Sequential substitutions in a nanobody against a DUF4314 domain-containing protein

The target is a DUF4314 domain-containing protein from the Vibrio harveyi group, with this sequence: MKIEGMPSQFKVNMVKNSFPEGTRIEMLSMQNDPDPIPTGTKGTVKSVDDMGTLLMSWDNGRTLGVCVLEGDEVKII
The starting nanobody, numbered like the target sequentially along the chain shown: QVQLVESGGGLVQAGGSLTLSCVASGRTYNIQAMGWFRQAPGKEREFVAAINLIDGITNYADSVKGRFTISRDDAKNTVYLQMNSLKPEETAVYYCAALRFDTDDGRFKPKDYWGQGTQVTVSS

In silico complex, binder last:
């Protein structure tokens, strides 16, 4: 679900506060990518960029980023 | 889940001041940010000010910087907008907004909430 109304800086800071480096997550849904990270895959957050993208080290070796402000869904484990 | 109620609007002379209040109720424990938006007749709703409730960082629209101040009282679940040196073009309905995370079973679910608005009228 897209968050509307707040400035992008506040939305990005919100994501940075929720996903500090080292946070473990599980992929739940990534429907806007042609080669998504499979549901159930676990990974570690490396950082959050200035667009609110989670920069990832997935346990399967991939690094595809997660856009939690654009509909990607994850679980913090 | 979250209700936002604004107050403090009214009629004020140009150059004058008003303080708006927004009280949050319901499931307020995961509110991450609160802020103010305004909408003049026939115009799109525009951002005014916001405060991050985790780290206290504020953000203001360029048009209000130096004249408006956002602040909070966590004990009352209330956010304030102090508006000084008001201009006639700031006549609008002012809306409180909140950004809350639902973390049901660890799932990250950001959601916006909106109040019903309070009218501010600045006479020339």
């Amino acid at each position: 679900m897209k968050i509307e109304g707040m400035p992008s800086q506040f939305k990005v800071n919100m994501v940075k506060n929720s996903f500090p480096e080292g946070t473990r997550i599980e992929m739940l849904s990534m429907q806007n990518d042609p080669d998504p990270i499979p549901t159930g895959t676990k990974g570690t957050v490396k950082s959050v960029d200035d667009m609110g993208t989670l920069l990832m080290s997935w346990d399967n070796g991939r690094t595809l980023g997660v856009c939690v402000l654009e509909g990607d869904e994850v679980k913090i484990i | 889940q979250v209700q936002l109620v604004e107050s403090g609007g009214g009629l004020v002379q140009a150059g004058g001041s008003l303080t708006l209040s927004c009280v949050a109720s319901g499931r307020t424990y995961n509110i991450q940010a609160m802020g103010w938006f305004r909408q003049a007749p026939g115009k799109e709703r525009e951002f005014v000010a916001a405060i991050n409730l985790i780290d206290g960082i504020t953000n203001y629209a360029d048009s209000v910087k130096g004249r408006f101040t956002i602040s909070r009282d966590d004990a009352k679940n209330t956010v304030y907008l102090q508006m000084n040196s008001l201009k006639p073009e700031e006549t609008a309905v002012y809306y409180c907004a909140a950004l809350r995370f639902d973390t049901d079973d660890g799932r990250f679910k950001p959601k916006d909430y909106w109040g019903q608005g309070t009218q501010v009228t600045v006479s020339s």
Both the complexes and the binding outcomes described here are computed from models of nanobody and target together; none is measured.

The first step is L to R at position 99, in the nanobody's third binding loop (CDR3). In the starting design, which serves as the first baseline, L99 packs against M14 on a target helix. Consider this substitution, which is predicted to worsen binding; the baseline stays. The model does not settle on a placement for R99, so its contacts cannot be read. A likely reason is that a charged side chain poorly replaces a greasy one beside methionine.

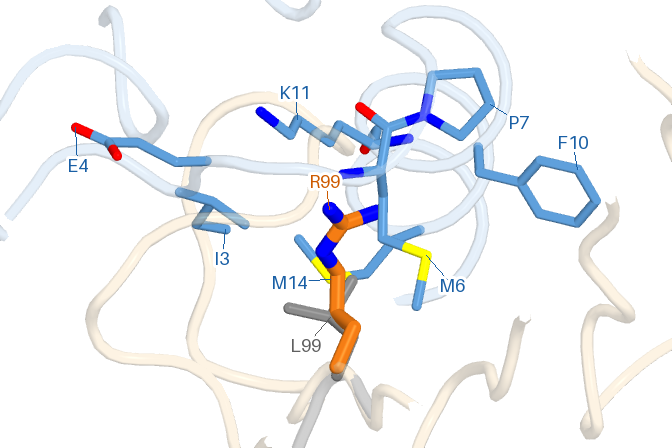
L99R laid onto the earlier design's pose, with the old side chain gray, the new one orange and target residues including F10, K11 and M14 blue. In every panel, a dashed line is a polar contact in that particular model; some don't hold up in repeat predictions, and the text doesn't count them.

The next step is T to V at position 103, also in CDR3, where T103 has no steady contact with the target. Once V103 is considered, binding is expected to stay about level with the baseline, which is kept. V103 makes no steady contact either, so a change of polarity here probably has little to act on.

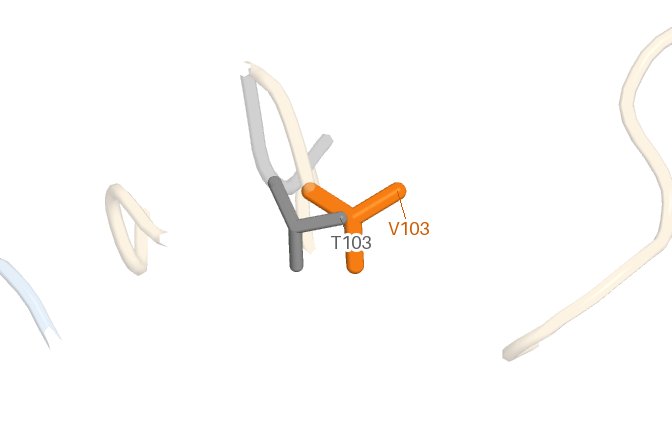
T103V, with no target residue close enough to be drawn.

Next comes A to Q at position 50, in the second binding loop (CDR2). The small A50 packs against target F10. Swapped into the baseline, Q50 is predicted to impair binding, and the design is left unchanged. No reliable placement emerges for Q50; a longer, polar side chain probably suits the space beside this phenylalanine less well.

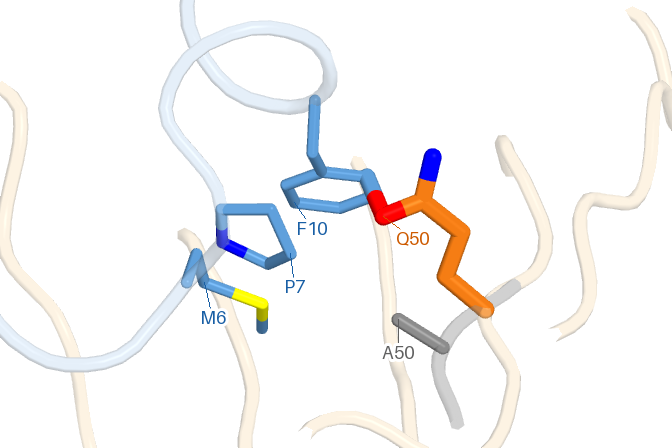
A50Q near target residues M6, P7 and F10.

At position 106 in CDR3, the step is G to K. G106 has no side chain, but its backbone hydrogen-bonds with the backbone of target I76, on a strand. If this substitution is made, the nanobody is predicted to bind the target less strongly, so the baseline stands. The pose of K106 is uncertain. The added bulk may disturb the close backbone pairing, and target K75 next door offers a lysine no favorable charge.

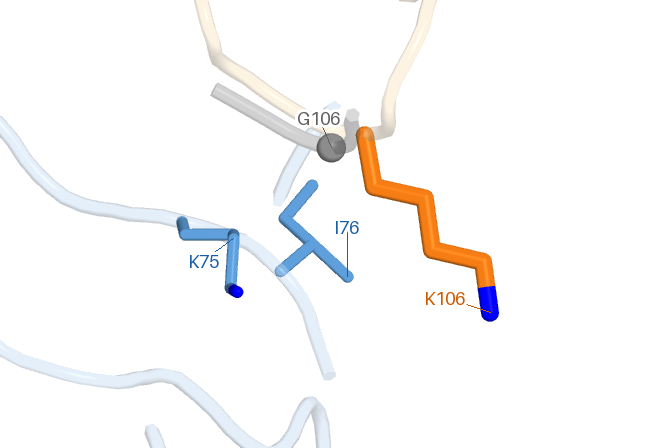
G106K near target residues K75 and I76.

Two CDR3 substitutions are then made together: D to S at position 105 and P to R at position 110. D105 lies at the edge of contact with target K75, while P110 packs on target M14. With both in place, the nanobody is expected to bind worse, and neither is carried forward. The model places neither new residue dependably. Losing a negative charge near a lysine and putting a positive one near methionine could each contribute; the pair does not show which matters.

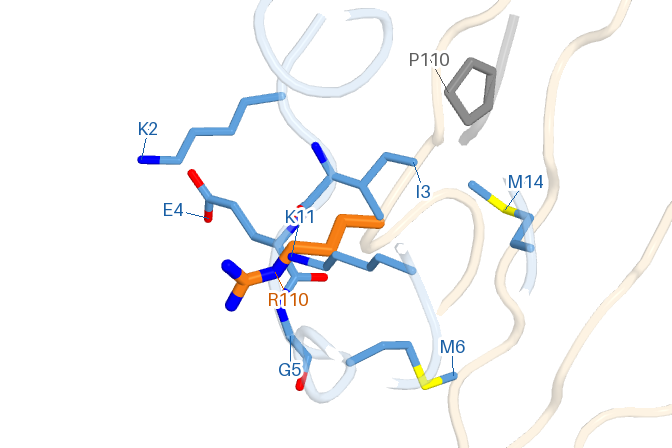
P110R laid onto the earlier design's pose, near target residues including K2, K11 and M14.

Another pair follows: T to W at position 58, in CDR2, and R to H at position 107, in CDR3. T58 only grazes target F10. R107 packs on target L28 and forms a salt bridge with target E73. Consider the pair, which is predicted to improve binding; both substitutions enter the baseline. W58 sits loosely near target Q9 and F10, while H107 packs on L28 and E73 and hydrogen-bonds to E73. L99 also gains contact with target F10. Histidine evidently keeps a polar link to the glutamate without arginine's length, but the gain cannot be assigned to either substitution.

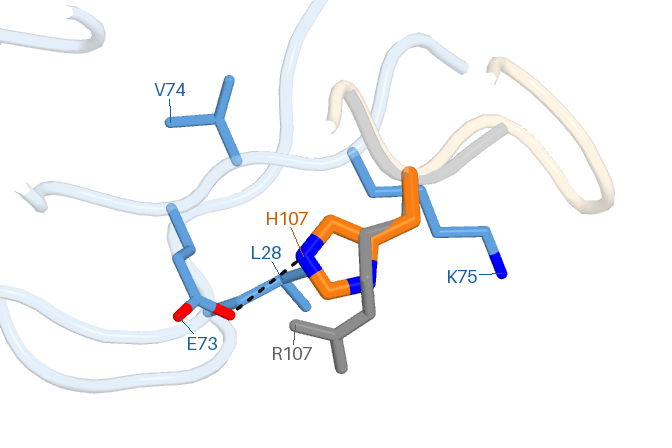
R107H near target residues L28, E73, V74 and K75.

On this new baseline, the step is F to H at position 108 in CDR3. F108 packs on target S18, F19 and V68, and its backbone hydrogen-bonds with that of target V74. Once H108 is considered, binding is expected to decrease relative to the baseline, which is retained. H108 keeps the backbone bond but moves its side chain to target K75 and I76, hydrogen-bonding to the I76 backbone, while G106 loses its own bond there. The smaller, more polar ring probably does not make up for the lost packing.

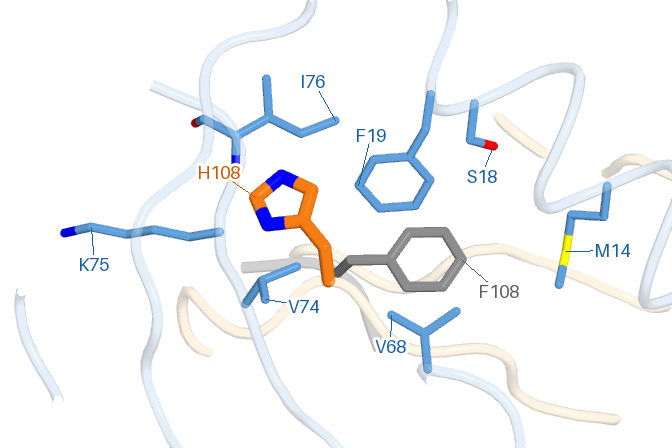
F108H near target residues including S18, F19, V68, V74 and I76.

The following step combines H to E at position 107 with P to I at position 110. H107 packs on target L28 and E73 and hydrogen-bonds to E73; P110 packs on target M14. Swapped into the baseline together, they are predicted to impair binding severely, and the baseline is unchanged. Neither new side chain has a trustworthy placement. Two glutamates facing each other should repel, a probable contributor, though the share due to I110 is unknown.

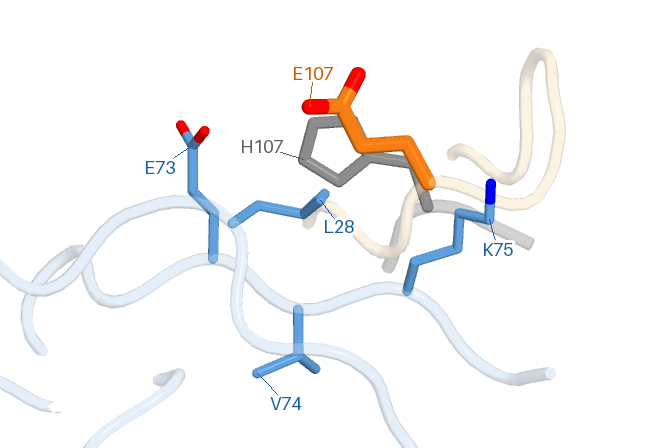
H107E near target residues L28, E73, V74 and K75.

Position 106 returns with G to N, again replacing the glycine whose backbone pairs with target I76. If the nanobody carries N106, it is predicted to bind the target less strongly, and G106 is kept. Here the contacts do not explain the result: N106 preserves the backbone bond, and its side chain adds packing on I76 and a hydrogen bond to the I76 backbone. The cost may lie in the loop itself, since glycine is more flexible than any other residue.

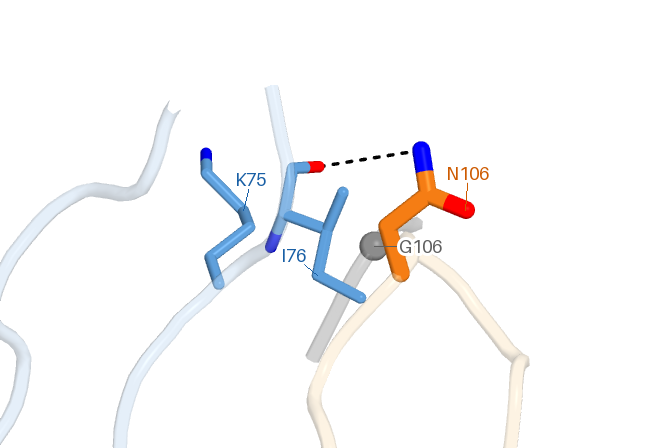
G106N near target residues K75 and I76.

The next pair is A to T at position 33, in the first binding loop (CDR1), and L to M at position 99. A33 packs on target F10; L99 now packs on target M6, F10, K11 and M14. If both are made, the nanobody is expected to bind worse, so neither is adopted. T33 touches M6 and F10, and M99 reaches I3, M6, F10 and M14 but no longer K11. Q32 even gains a hydrogen bond to target S18. The contacts look no poorer, so the cause remains open.

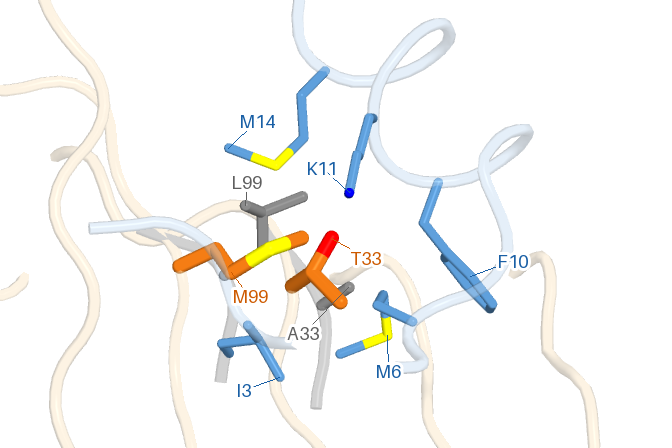
L99M and A33T near target residues I3, M6, F10, K11 and M14.

Two tryptophans are introduced next: A to W at position 50 and G to W at position 106. A50 packs on target F10, and G106 pairs through its backbone with target I76. Consider this double substitution, which is predicted to worsen binding greatly; the baseline remains. No dependable contacts can be read for either tryptophan. Both replace very small residues at close contacts, so crowding is a reasonable inference, though the two effects cannot be separated.

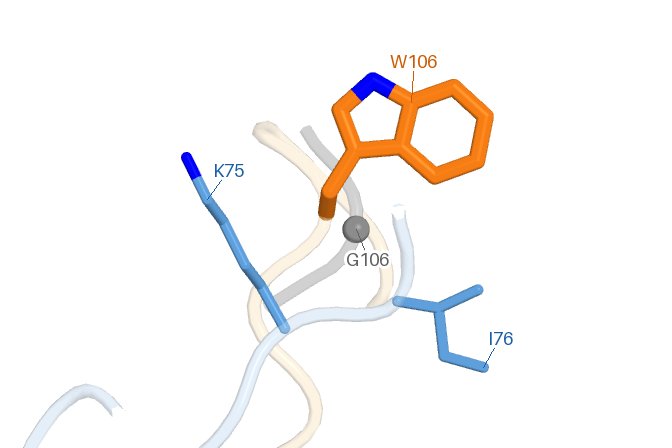
G106W near target residues K75 and I76.

In CDR2, the step is N to S at position 52, where N52 packs on target F10. Once S52 is considered, binding is expected to increase relative to the baseline, and S52 is carried forward. It still packs on F10, and F108 now also reaches target M14. The shorter side chain may let the surfaces fit more closely, although the contacts give only modest support for that.

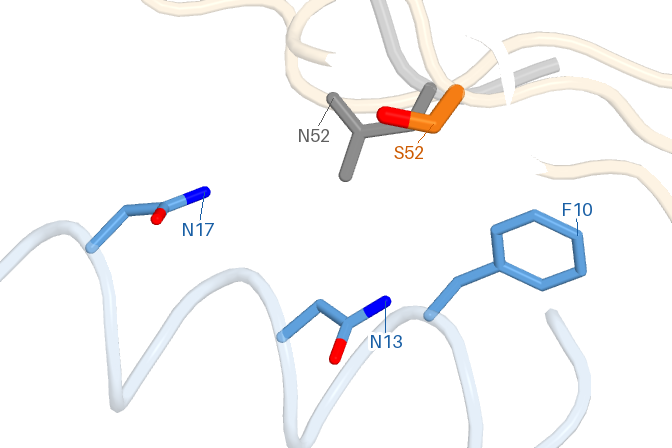
N52S near target residues F10, N13 and N17.

With S52 present, F to H at position 108 is tried again. F108 now packs on target M14, S18, F19 and V68, with its backbone still bonded to that of V74. Swapped into the baseline, H108 is once more predicted to impair binding, and F108 stays. Its side chain again turns to K75 and I76, and the G106 bond to I76 is lost. New contacts from Q32, A50 and F101 do not appear to compensate for the lost aromatic packing.

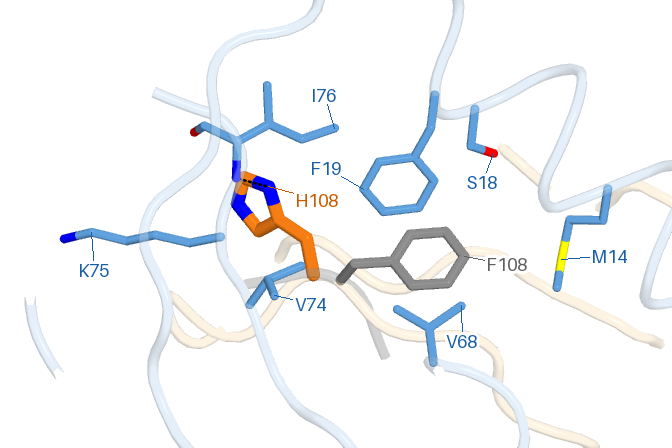
F108H near target residues including M14, S18, F19, V68 and I76.

The same residue is then changed from F to Y at position 108. If Y108 replaces F108, the nanobody is predicted to bind the target more strongly, and Y108 joins the baseline. It keeps the packing on target S18, F19 and V68 and the backbone bond with V74, and adds a hydrogen bond to S18. Contacts of Y108 and P110 with M14 disappear, while I54 gains one with target N17. Tyrosine probably succeeds by keeping a large aromatic ring while adding a polar group near serine.

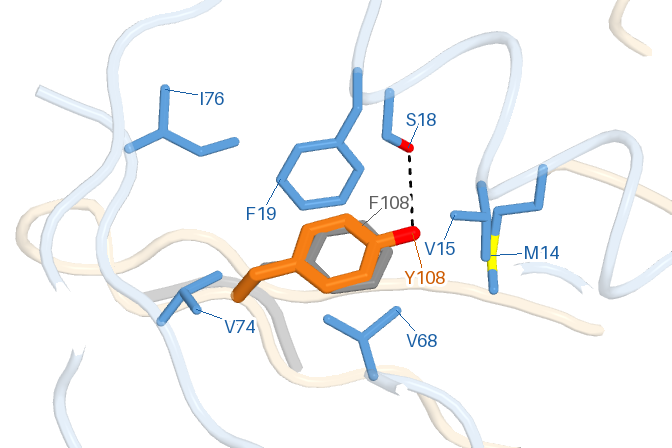
F108Y near target residues including M14, S18, F19, V68 and V74.

Position 106 is revisited with G to S, once more at the backbone pairing with target I76. If this substitution is made, the nanobody is expected to bind much worse, and the baseline is kept. S106 packs on target K75 but loses the backbone bond. Y108 also gives up its hydrogen bond to S18 and its packing on V68. Even a small side chain here seems to unsettle the neighboring contacts.

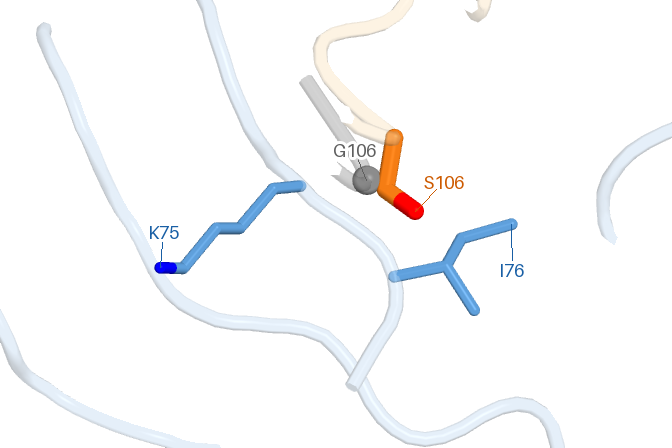
G106S near target residues K75 and I76.

A further pair joins F to W at position 101 and Y to H at position 108, both in CDR3. F101 packs on target M14; Y108 packs on S18, F19 and V68, hydrogen-bonds to S18 and pairs through its backbone with V74. Consider the two together, which are predicted to worsen binding, leaving the baseline in place. W101 gains contacts with V15, S18 and F19 and a hydrogen bond to S18, but H108 touches only F19 and I76 beyond its backbone bond. G106 loses its bond to I76, and S52 its contact with F10. The larger tryptophan apparently does not offset these losses, though its own effect is not isolated.

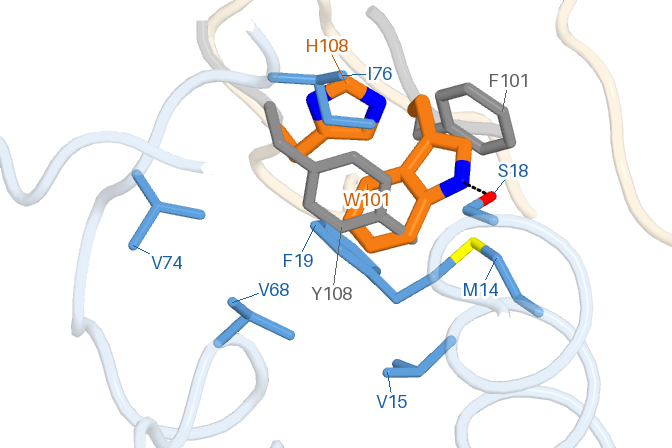
Y108H and F101W near target residues including M14, S18, F19, V68 and I76.

The best design overall therefore carries N52S, T58W, R107H and F108Y, and is predicted to bind far more strongly than the starting nanobody: QVQLVESGGGLVQAGGSLTLSCVASGRTYNIQAMGWFRQAPGKEREFVAAISLIDGIWNYADSVKGRFTISRDDAKNTVYLQMNSLKPEETAVYYCAALRFDTDDGHYKPKDYWGQGTQVTVSS

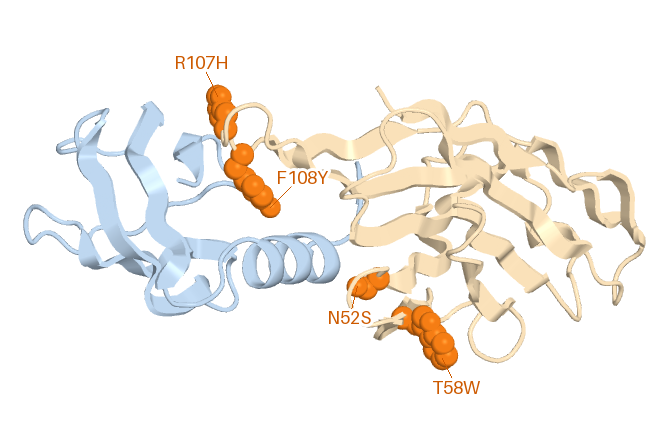
The whole final complex, with the target pale blue, the nanobody pale orange and the side chains that differ from the start shown as orange spheres.

The predictions favor a binder that meets two surfaces of this target: the helix bearing F10 and M14, and the strand running from E73 to I76. Against the helix, position 99 favors an uncharged, greasy side chain, with leucine the best tried, and position 50 favors small alanine. At position 52, serine is preferred to asparagine; in the final model it packs on F10 and hydrogen-bonds to N13.

Along the strand, position 106 favors glycine: lysine, asparagine and serine are each predicted to weaken binding, and tryptophan does so in a pair. Keeping the backbone bond to I76 is not sufficient, as asparagine shows. Position 108 calls for a large aromatic ring over S18, F19 and V68, best with tyrosine's added polar group; histidine is disfavored each time it appears. Position 107 faces E73, so a side chain that can hydrogen-bond to it is a sensible choice and a negative charge is best avoided, though both histidine and glutamate were tested only in pairs. The separate effects of changes at positions 33, 58, 101, 105 and 110 likewise remain unresolved, while position 103, away from the target, appears tolerant of the one change tried.